# Side-chain chemistry at a minibinder interface with a dehydrogenase domain

## The site and the starting interface

A surface that mixes acidic loops with exposed hydrophobic side chains poses two chemical problems. A binder must cover the nonpolar atoms, and it must compensate each carboxylate for any water it displaces. The site studied here presented this mixture on a UDP-glucose/GDP-mannose dehydrogenase C-terminal domain-containing protein from Corynebacterium.

Target sequence: MIEAARSVNDGKPKEVVERVIEALDTEATASILVLGITFKENVDDVRESPAVTVVSMLSRELPCSDILVVDPMASELPESLGGAVNVQFSQEIPHSLQIFDAVVGLVAHDAFSALEVSVFGEAAVIDTRNMF

Starting minibinder, 71 residues: SEYERLKAAFRAQKIRFRLKAEAAARERGLPAPENQAYVRLLRLFRKNKGRKTAPEGDLRQMRRSLAILRQ

Backbone model:
């Protein structure tokens, strides 16, 4: 069995979003942590990023949920997410990681390499990059 | 039911409570009372998912945890 270099093709944005929604099991008011928004690991480029598509779809599908996007490489959310009132951005990993209902790993930046699944407490973890 | 009222009360303020829990952790480190209260509520509501009511012990902890977050 050969694993592809980009697991994003195995977790197309719609399929990733469906996994998150299924894991939340009809919870309409979730706090979601998204790890990574750039096109690939360890770059600051968000152009054509599948992660942007995932966040956009999550924001629209879960309008009463809040989404925190963390990316140490990106300086801000891309313009296409500027209208998403339930999406927030930070370059810094939160001090508390057990406060989320779901954690979605989209880009395996080196900055995330020390994170283990156990730090997220009871959250559902959707790990598209095998980061954990 | 009291469980459903507590669940609705938490959901109505969930974003504010999450931000309060993070701010407390940032200011005072972990564990902070607000952070612990928020994490406890997540665990308790997940434990009782799909139910119309919860055990009295869980209800007491939900009430206490919400009081901490409301301060």
């Amino acid at each position: 069995m050969i694993e592809a270099a980009r697991s994003v093709n195995d977790g197309k944005p719609k399929e990733v979003v469906e996994r998150v929604i299924e894991a939340l099991d009809t919870e309409a008011t979730a706090s979601i942590l998204v790890l990574g928004i750039t096109f690939k690991e360890n770059v600051d480029d968000v152009r054509e990023s599948p992660a942007v598509t995932v966040v956009s779809m999550l924001s629209r599908e879960l309008p009463c949920s809040d989404i925190l996007v963390v990316d140490p490489m990106a300086s801000e959310l891309p313009e296409s997410l500027g209208g998403a009132v339930n999406v927030q951005f930070s370059q810094e990993i939160p001090h508390s990681l057990q406060i989320f209902d779901a954690v979605v790993g989209l880009v395996a930046h080196d900055a995330f390499s020390a994170l283990e699944v156990s730090v997220f407490g009871e959250a559902a973890v959707i790990d598209t990059r095998n980061m954990f | 039911s009291e469980y459903e009222r507590l669940k609705a009360a938490f959901r109505a303020q969930k974003i504010r409570f999450r931000l309060k829990a993070e701010a407390a952790a940032r200011e005072r480190g972990l564990p902070a009372p607000e952070n612990q209260a928020y994490v406890r509520l997540l665990r308790l509501f997940r434990k009782n998912k799909g139910r119309k009511t919860a055990p009295e012990g869980d209800l007491r902890q939900m009430r206490r945890s919400l009081a901490i977050l409301r301060q």

All structures and effects on binding described here were computed rather than measured.

In the starting model, binder helices 1 and 2 met over the target's I99, while basic side chains reached target residues D25, E27, D66 and D101. Each new design was made by editing the baseline, the best binder up to that point, and was compared with it.

## The helices around the hydrophobic patch

With A25R, predicted binding to the target became far worse. This helix 1 alanine had only grazed the target's H95 and S96, and the arginine variant could not be placed reliably. A long, charged side chain may have been hard to accommodate so near the target loop.

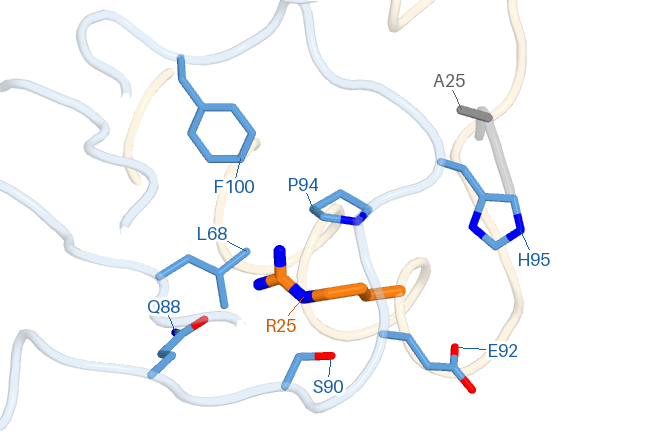
A25R laid onto the baseline pose near target E92, P94 and H95, with the old side chain gray, the new one orange and target residues blue. Here and below, any dashes link polar atoms that lie close in one sampled model; a bond that most other predictions lack is treated as absent in the text.

For L42Y, in helix 2, predicted binding moved in neither direction, and leucine was retained. Tyrosine still lay against target I99, and added packing on target D101 and hydrogen bonds to that residue and the F100 backbone. Among other shifts, however, binder K14 moved its salt bridge from target D101 to D66, so gains and losses may have cancelled.

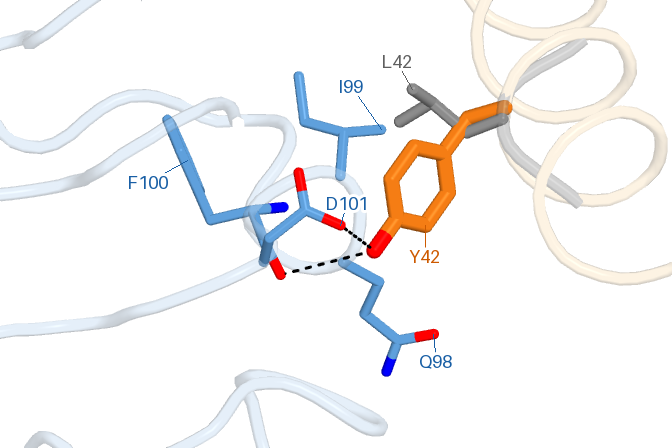
L42Y near target I99, F100 and D101, with the old binder laid onto the new pose.

As a variant of the baseline, the design carrying E22K and L42V was a far weaker predicted binder, with no dependable bound arrangement. Binder E22 had rested on target P94 and H95 and hydrogen-bonded to the backbone of H95 and S96, while binder L42 had covered target I99. Either the charge reversal or the shorter hydrophobic side chain could have been responsible.

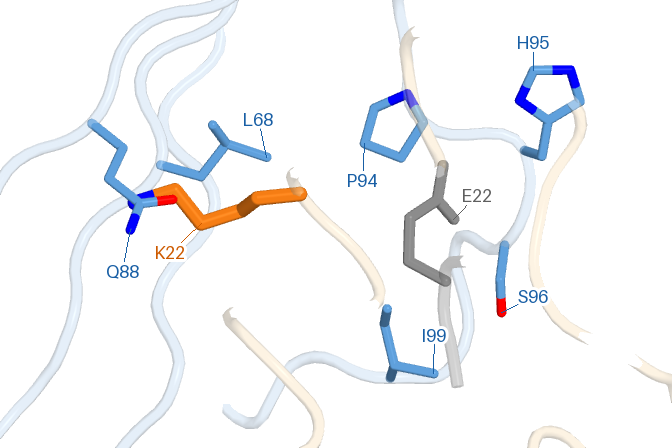
E22K laid onto the baseline pose near target P94, H95 and S96.

The variant with Q13K and R16T was likely to bind far more avidly, and it became the baseline. Neither helix 1 position touched the target consistently before or after. The contacts therefore did not explain the gain, and neither edit could be credited alone.

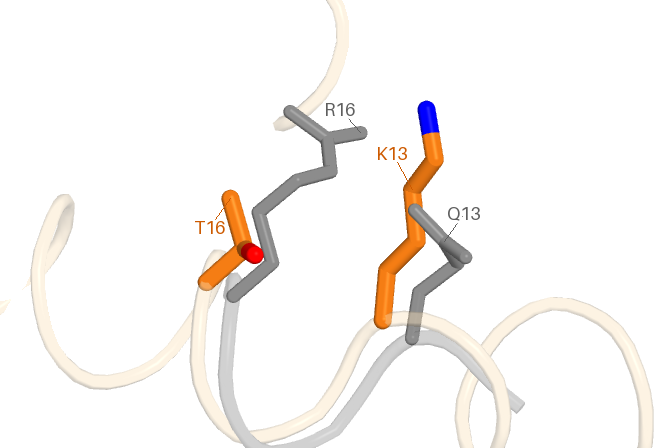
Q13K and R16T, with no target residue close enough to be drawn.

## The acidic residues and their surroundings

When it came to R46A, modelled binding deteriorated sharply. From helix 2, arginine had formed salt bridges with target D101 and E122 and leaned against the latter. Alanine offered neither the charge nor the reach, which probably explained why no reliable complex emerged.

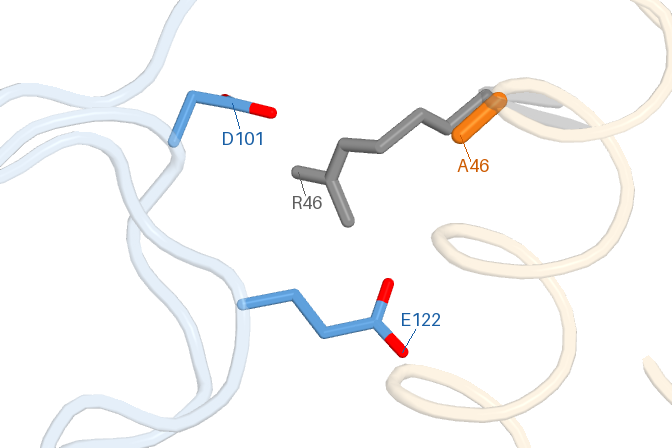
R46A laid onto the baseline pose beside target D101 and E122.

For K49R with R70A, the direction of predicted binding was steeply downward. Arginine at loop position 49 preserved the packing and salt bridge with target D25, but lost lysine's hydrogen bonds to the backbone of target L24 and D25. That loss was a plausible cause, although the helix 3 edit, which involved no lasting target contact, could also have contributed.

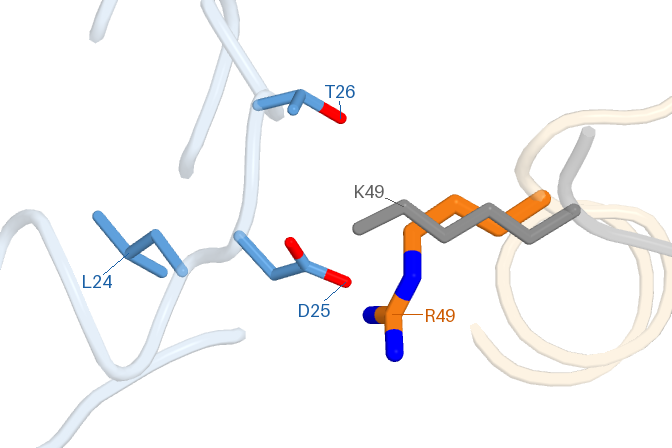
K49R beside target L24, D25 and T26.

The design combining R18S and R46E was computed to be a much weaker binder, and its placement was uncertain. Binder R18 had paired with target D66 while lying across I99 and F100, a dual role that serine could hardly fill. Glutamate at binder position 46 would also have faced two carboxylates. The two effects could not be separated.

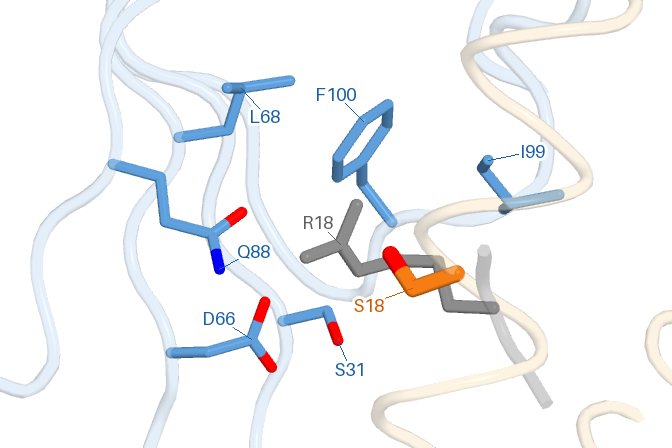
R18S laid onto the baseline pose near target D66, I99 and F100.

The I15S variant was expected to bind more avidly than the baseline, and the edit was carried forward. Like isoleucine, this helix 1 serine sat against target D66. Elsewhere, binder E22 gained a hydrogen bond to target H95, while some contact with target T29 was lost. A small polar group may have suited the neighbouring carboxylate better than a branched hydrocarbon.

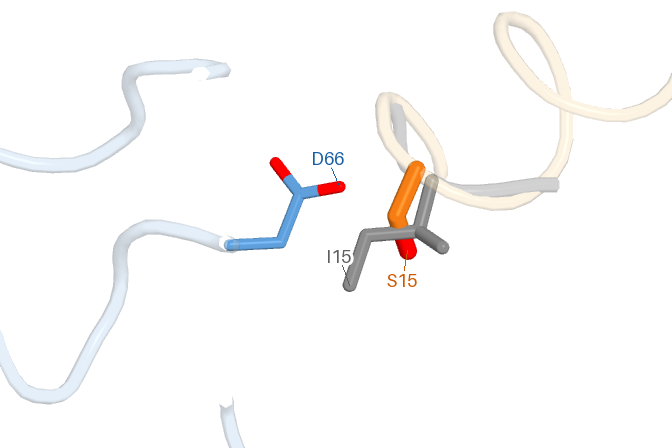
I15S beside target D66.

## Helix 3 and the binding face of helix 1

With Q61E, predicted binding improved, and this design became the baseline. Neither glutamine nor glutamate at this helix 3 position made persistent contact with the target, so the interface offered no direct explanation.

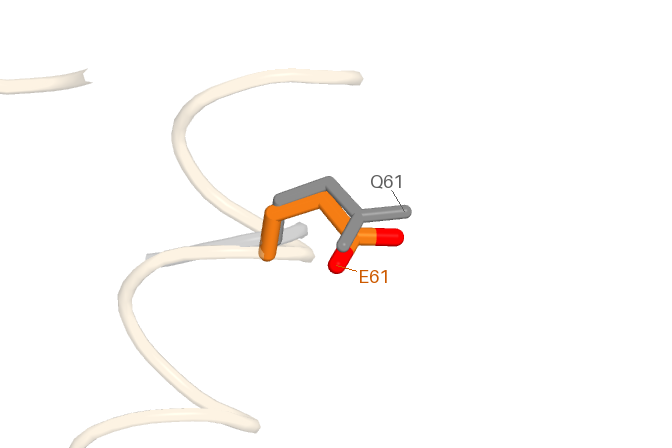
Q61E, with no target residue near enough to be shown.

The computed effect of R11N on binding was downward. Asparagine still rested on target T29 but lacked arginine's salt bridge to target E27. Elsewhere, binder R26 gained a salt bridge to target E92, and binder L30 lost contact with target S96. The missing positive charge was a likely cause of the decline.

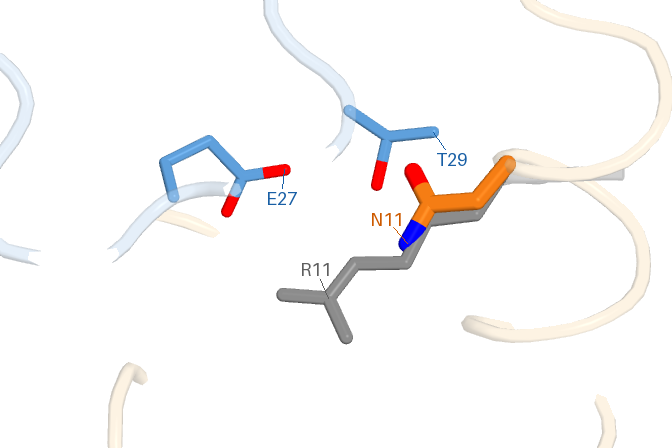
R11N beside target E27 and T29.

Relative to the baseline, S15R was a far weaker binder in the model. Arginine lay against target D66, as serine had, without forming a salt bridge. Binder R18 lost its hydrogen bond to target S31 and gained one to Q88, while binder E22 and R26 stopped packing against target H95. Taken with the isoleucine result, this suggested that small size mattered more here than complementary charge.

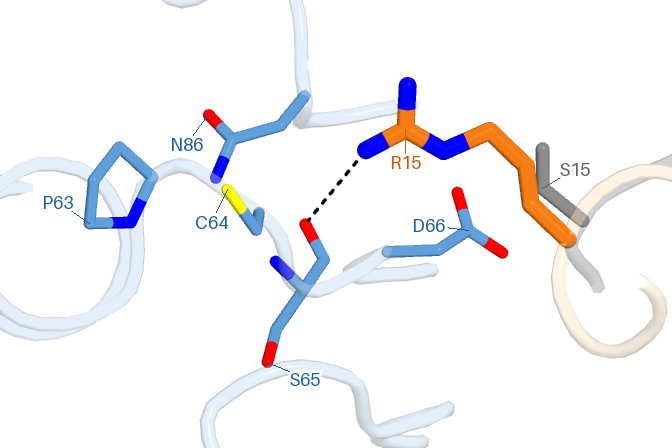
S15R near target S65, D66 and N86.

The A21M variant was likely to bind far less avidly than the baseline. Methionine, like alanine, only brushed target I99, so its bulk bought no real packing. Nearby contacts rearranged, with binder R26 and L30 leaving target H95 and S96, respectively. The larger side chain may have disturbed the seating of helix 1.

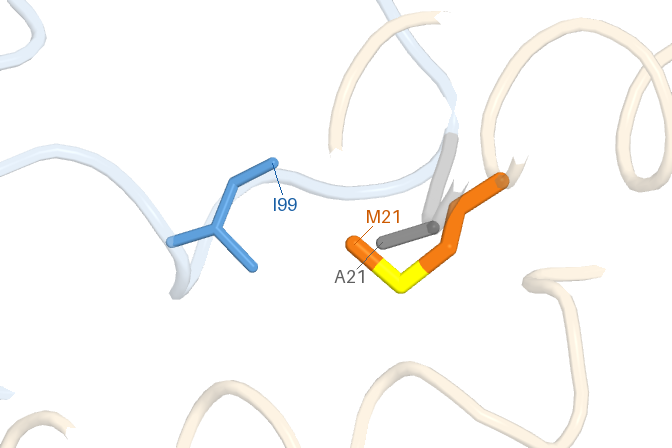
A21M beside target I99.

In the case of R26D, predicted binding fell severely, and no convincing complex was obtained. Arginine had lain against target H95. Aspartate was probably too short to replace that contact and may have been repelled by the target's nearby E92.

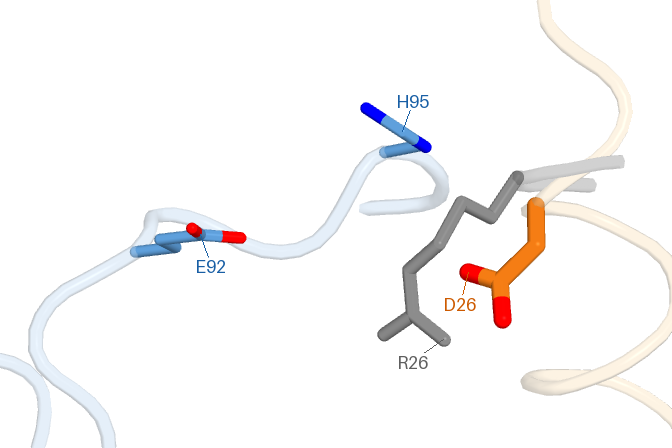
R26D near target E92 and H95.

R18Y sent computed binding sharply downward and left the binding geometry unresolved. Arginine had combined a hydrogen bond to target S31, a salt bridge to D66 and packing across I99 and F100. A rigid, neutral ring apparently could not substitute for a flexible chain with a charged tip.

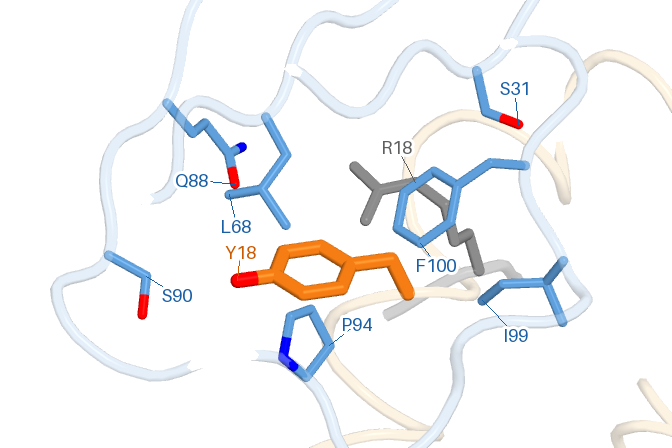
R18Y near target S31, I99 and F100.

## Helix 2 and the periphery

As a variant of the baseline, V39W with L42W was a much weaker predicted binder that could not be positioned with confidence. The original valine and leucine had fitted against target Q98 and I99, respectively. Two indole rings may have overfilled this space, though their separate effects were unknown.

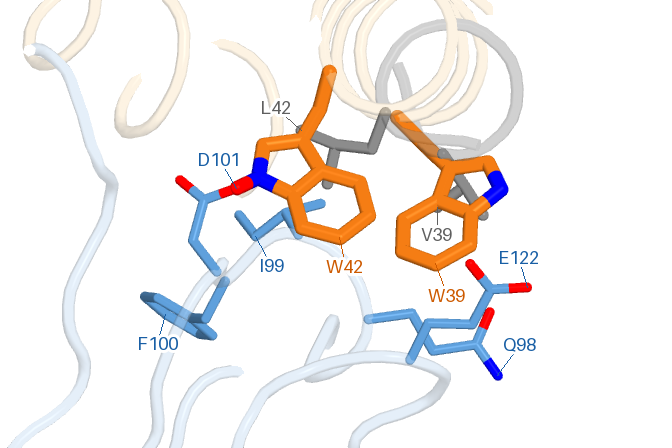
V39W and L42W near target Q98, I99 and D101.

The R11K variant was expected to bind about as well as the baseline, which kept its arginine. Lysine no longer packed against target T29 but preserved the salt bridge to E27. Set beside the asparagine result, this implied that charge was the main requirement at this helix 1 position.

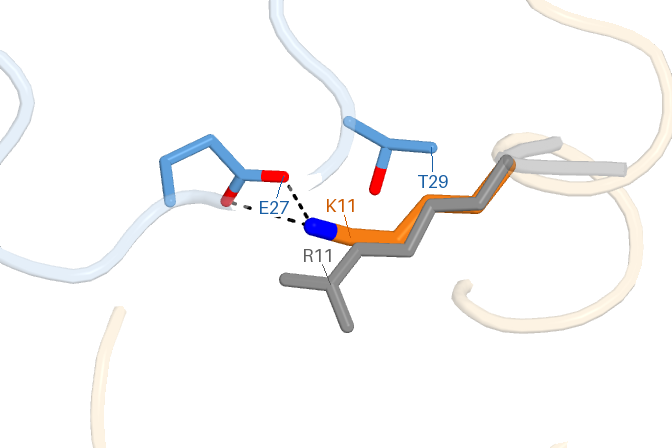
R11K beside target E27 and T29.

With T53V, modelled binding stayed about where it was, and the edit was not adopted. Neither side chain at this loop position engaged the target steadily. Binder R46 lost a hydrogen bond to the target's F100 backbone, as it had with R11K, suggesting that this bond contributed little.

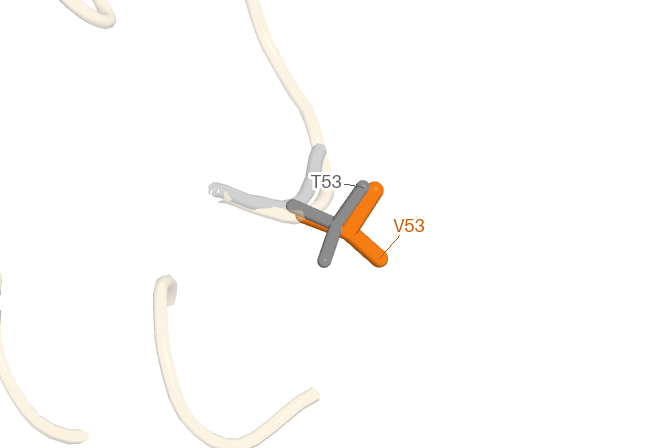
T53V, with no target residue within drawing distance.

For V39Y, predicted binding dropped steeply, and no trustworthy bound structure was found. Valine had nestled against target Q98. This single edit suggested that the position had little room for an aromatic ring, in keeping with the double tryptophan design.

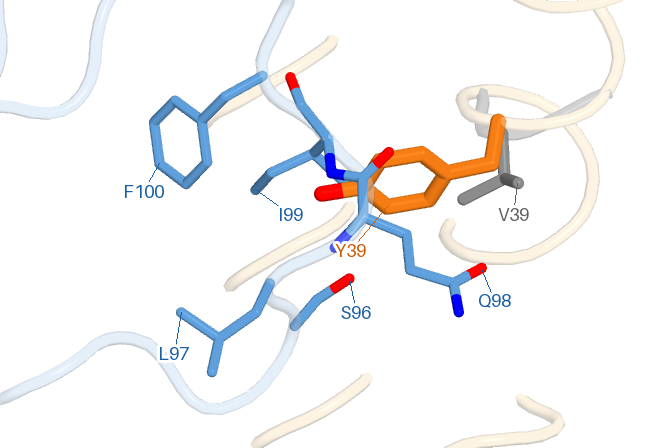
V39Y laid onto the baseline pose near target S96, Q98 and I99.

## The interface as a whole

The best design carried Q13K, I15S, R16T and Q61E. It was predicted to bind far better than the starting design, and its interface was modelled with confidence.

Final sequence: SEYERLKAAFRAKKSTFRLKAEAAARERGLPAPENQAYVRLLRLFRKNKGRKTAPEGDLREMRRSLAILRQ

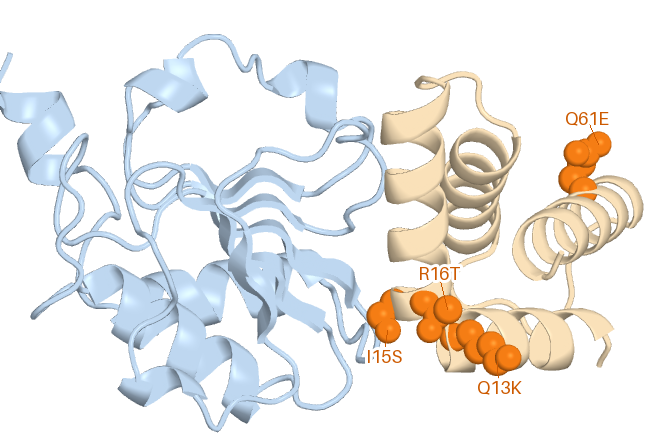
The final complex, with the target pale blue, the binder pale orange and side chains that differ from the start as orange spheres.

The predictions favored a binder that covered target I99 and supplied positive charges to the surrounding carboxylates. Single edits gave the clearest support to binder R18, spanning target D66 and the hydrophobic patch, and binder R46, between target D101 and E122. Either arginine or lysine served at binder position 11, and arginine was much preferred to aspartate at position 26. Binder E22 and K49, which hydrogen-bonded to the target backbone, appeared worth keeping, although each was changed only alongside another edit.

Elsewhere on the binder, the predictions favored compact side chains: serine at 15, alanine at 21 and 25, and valine at 39. Position 42 accepted leucine or tyrosine, while the contacts made by binder L30, N35 and Y38 were never tested directly. The changes to avoid were added bulk at the compact positions and removal of the charges facing the target's acidic residues. Edits outside the contact surface also improved predicted binding, for reasons the contacts did not reveal.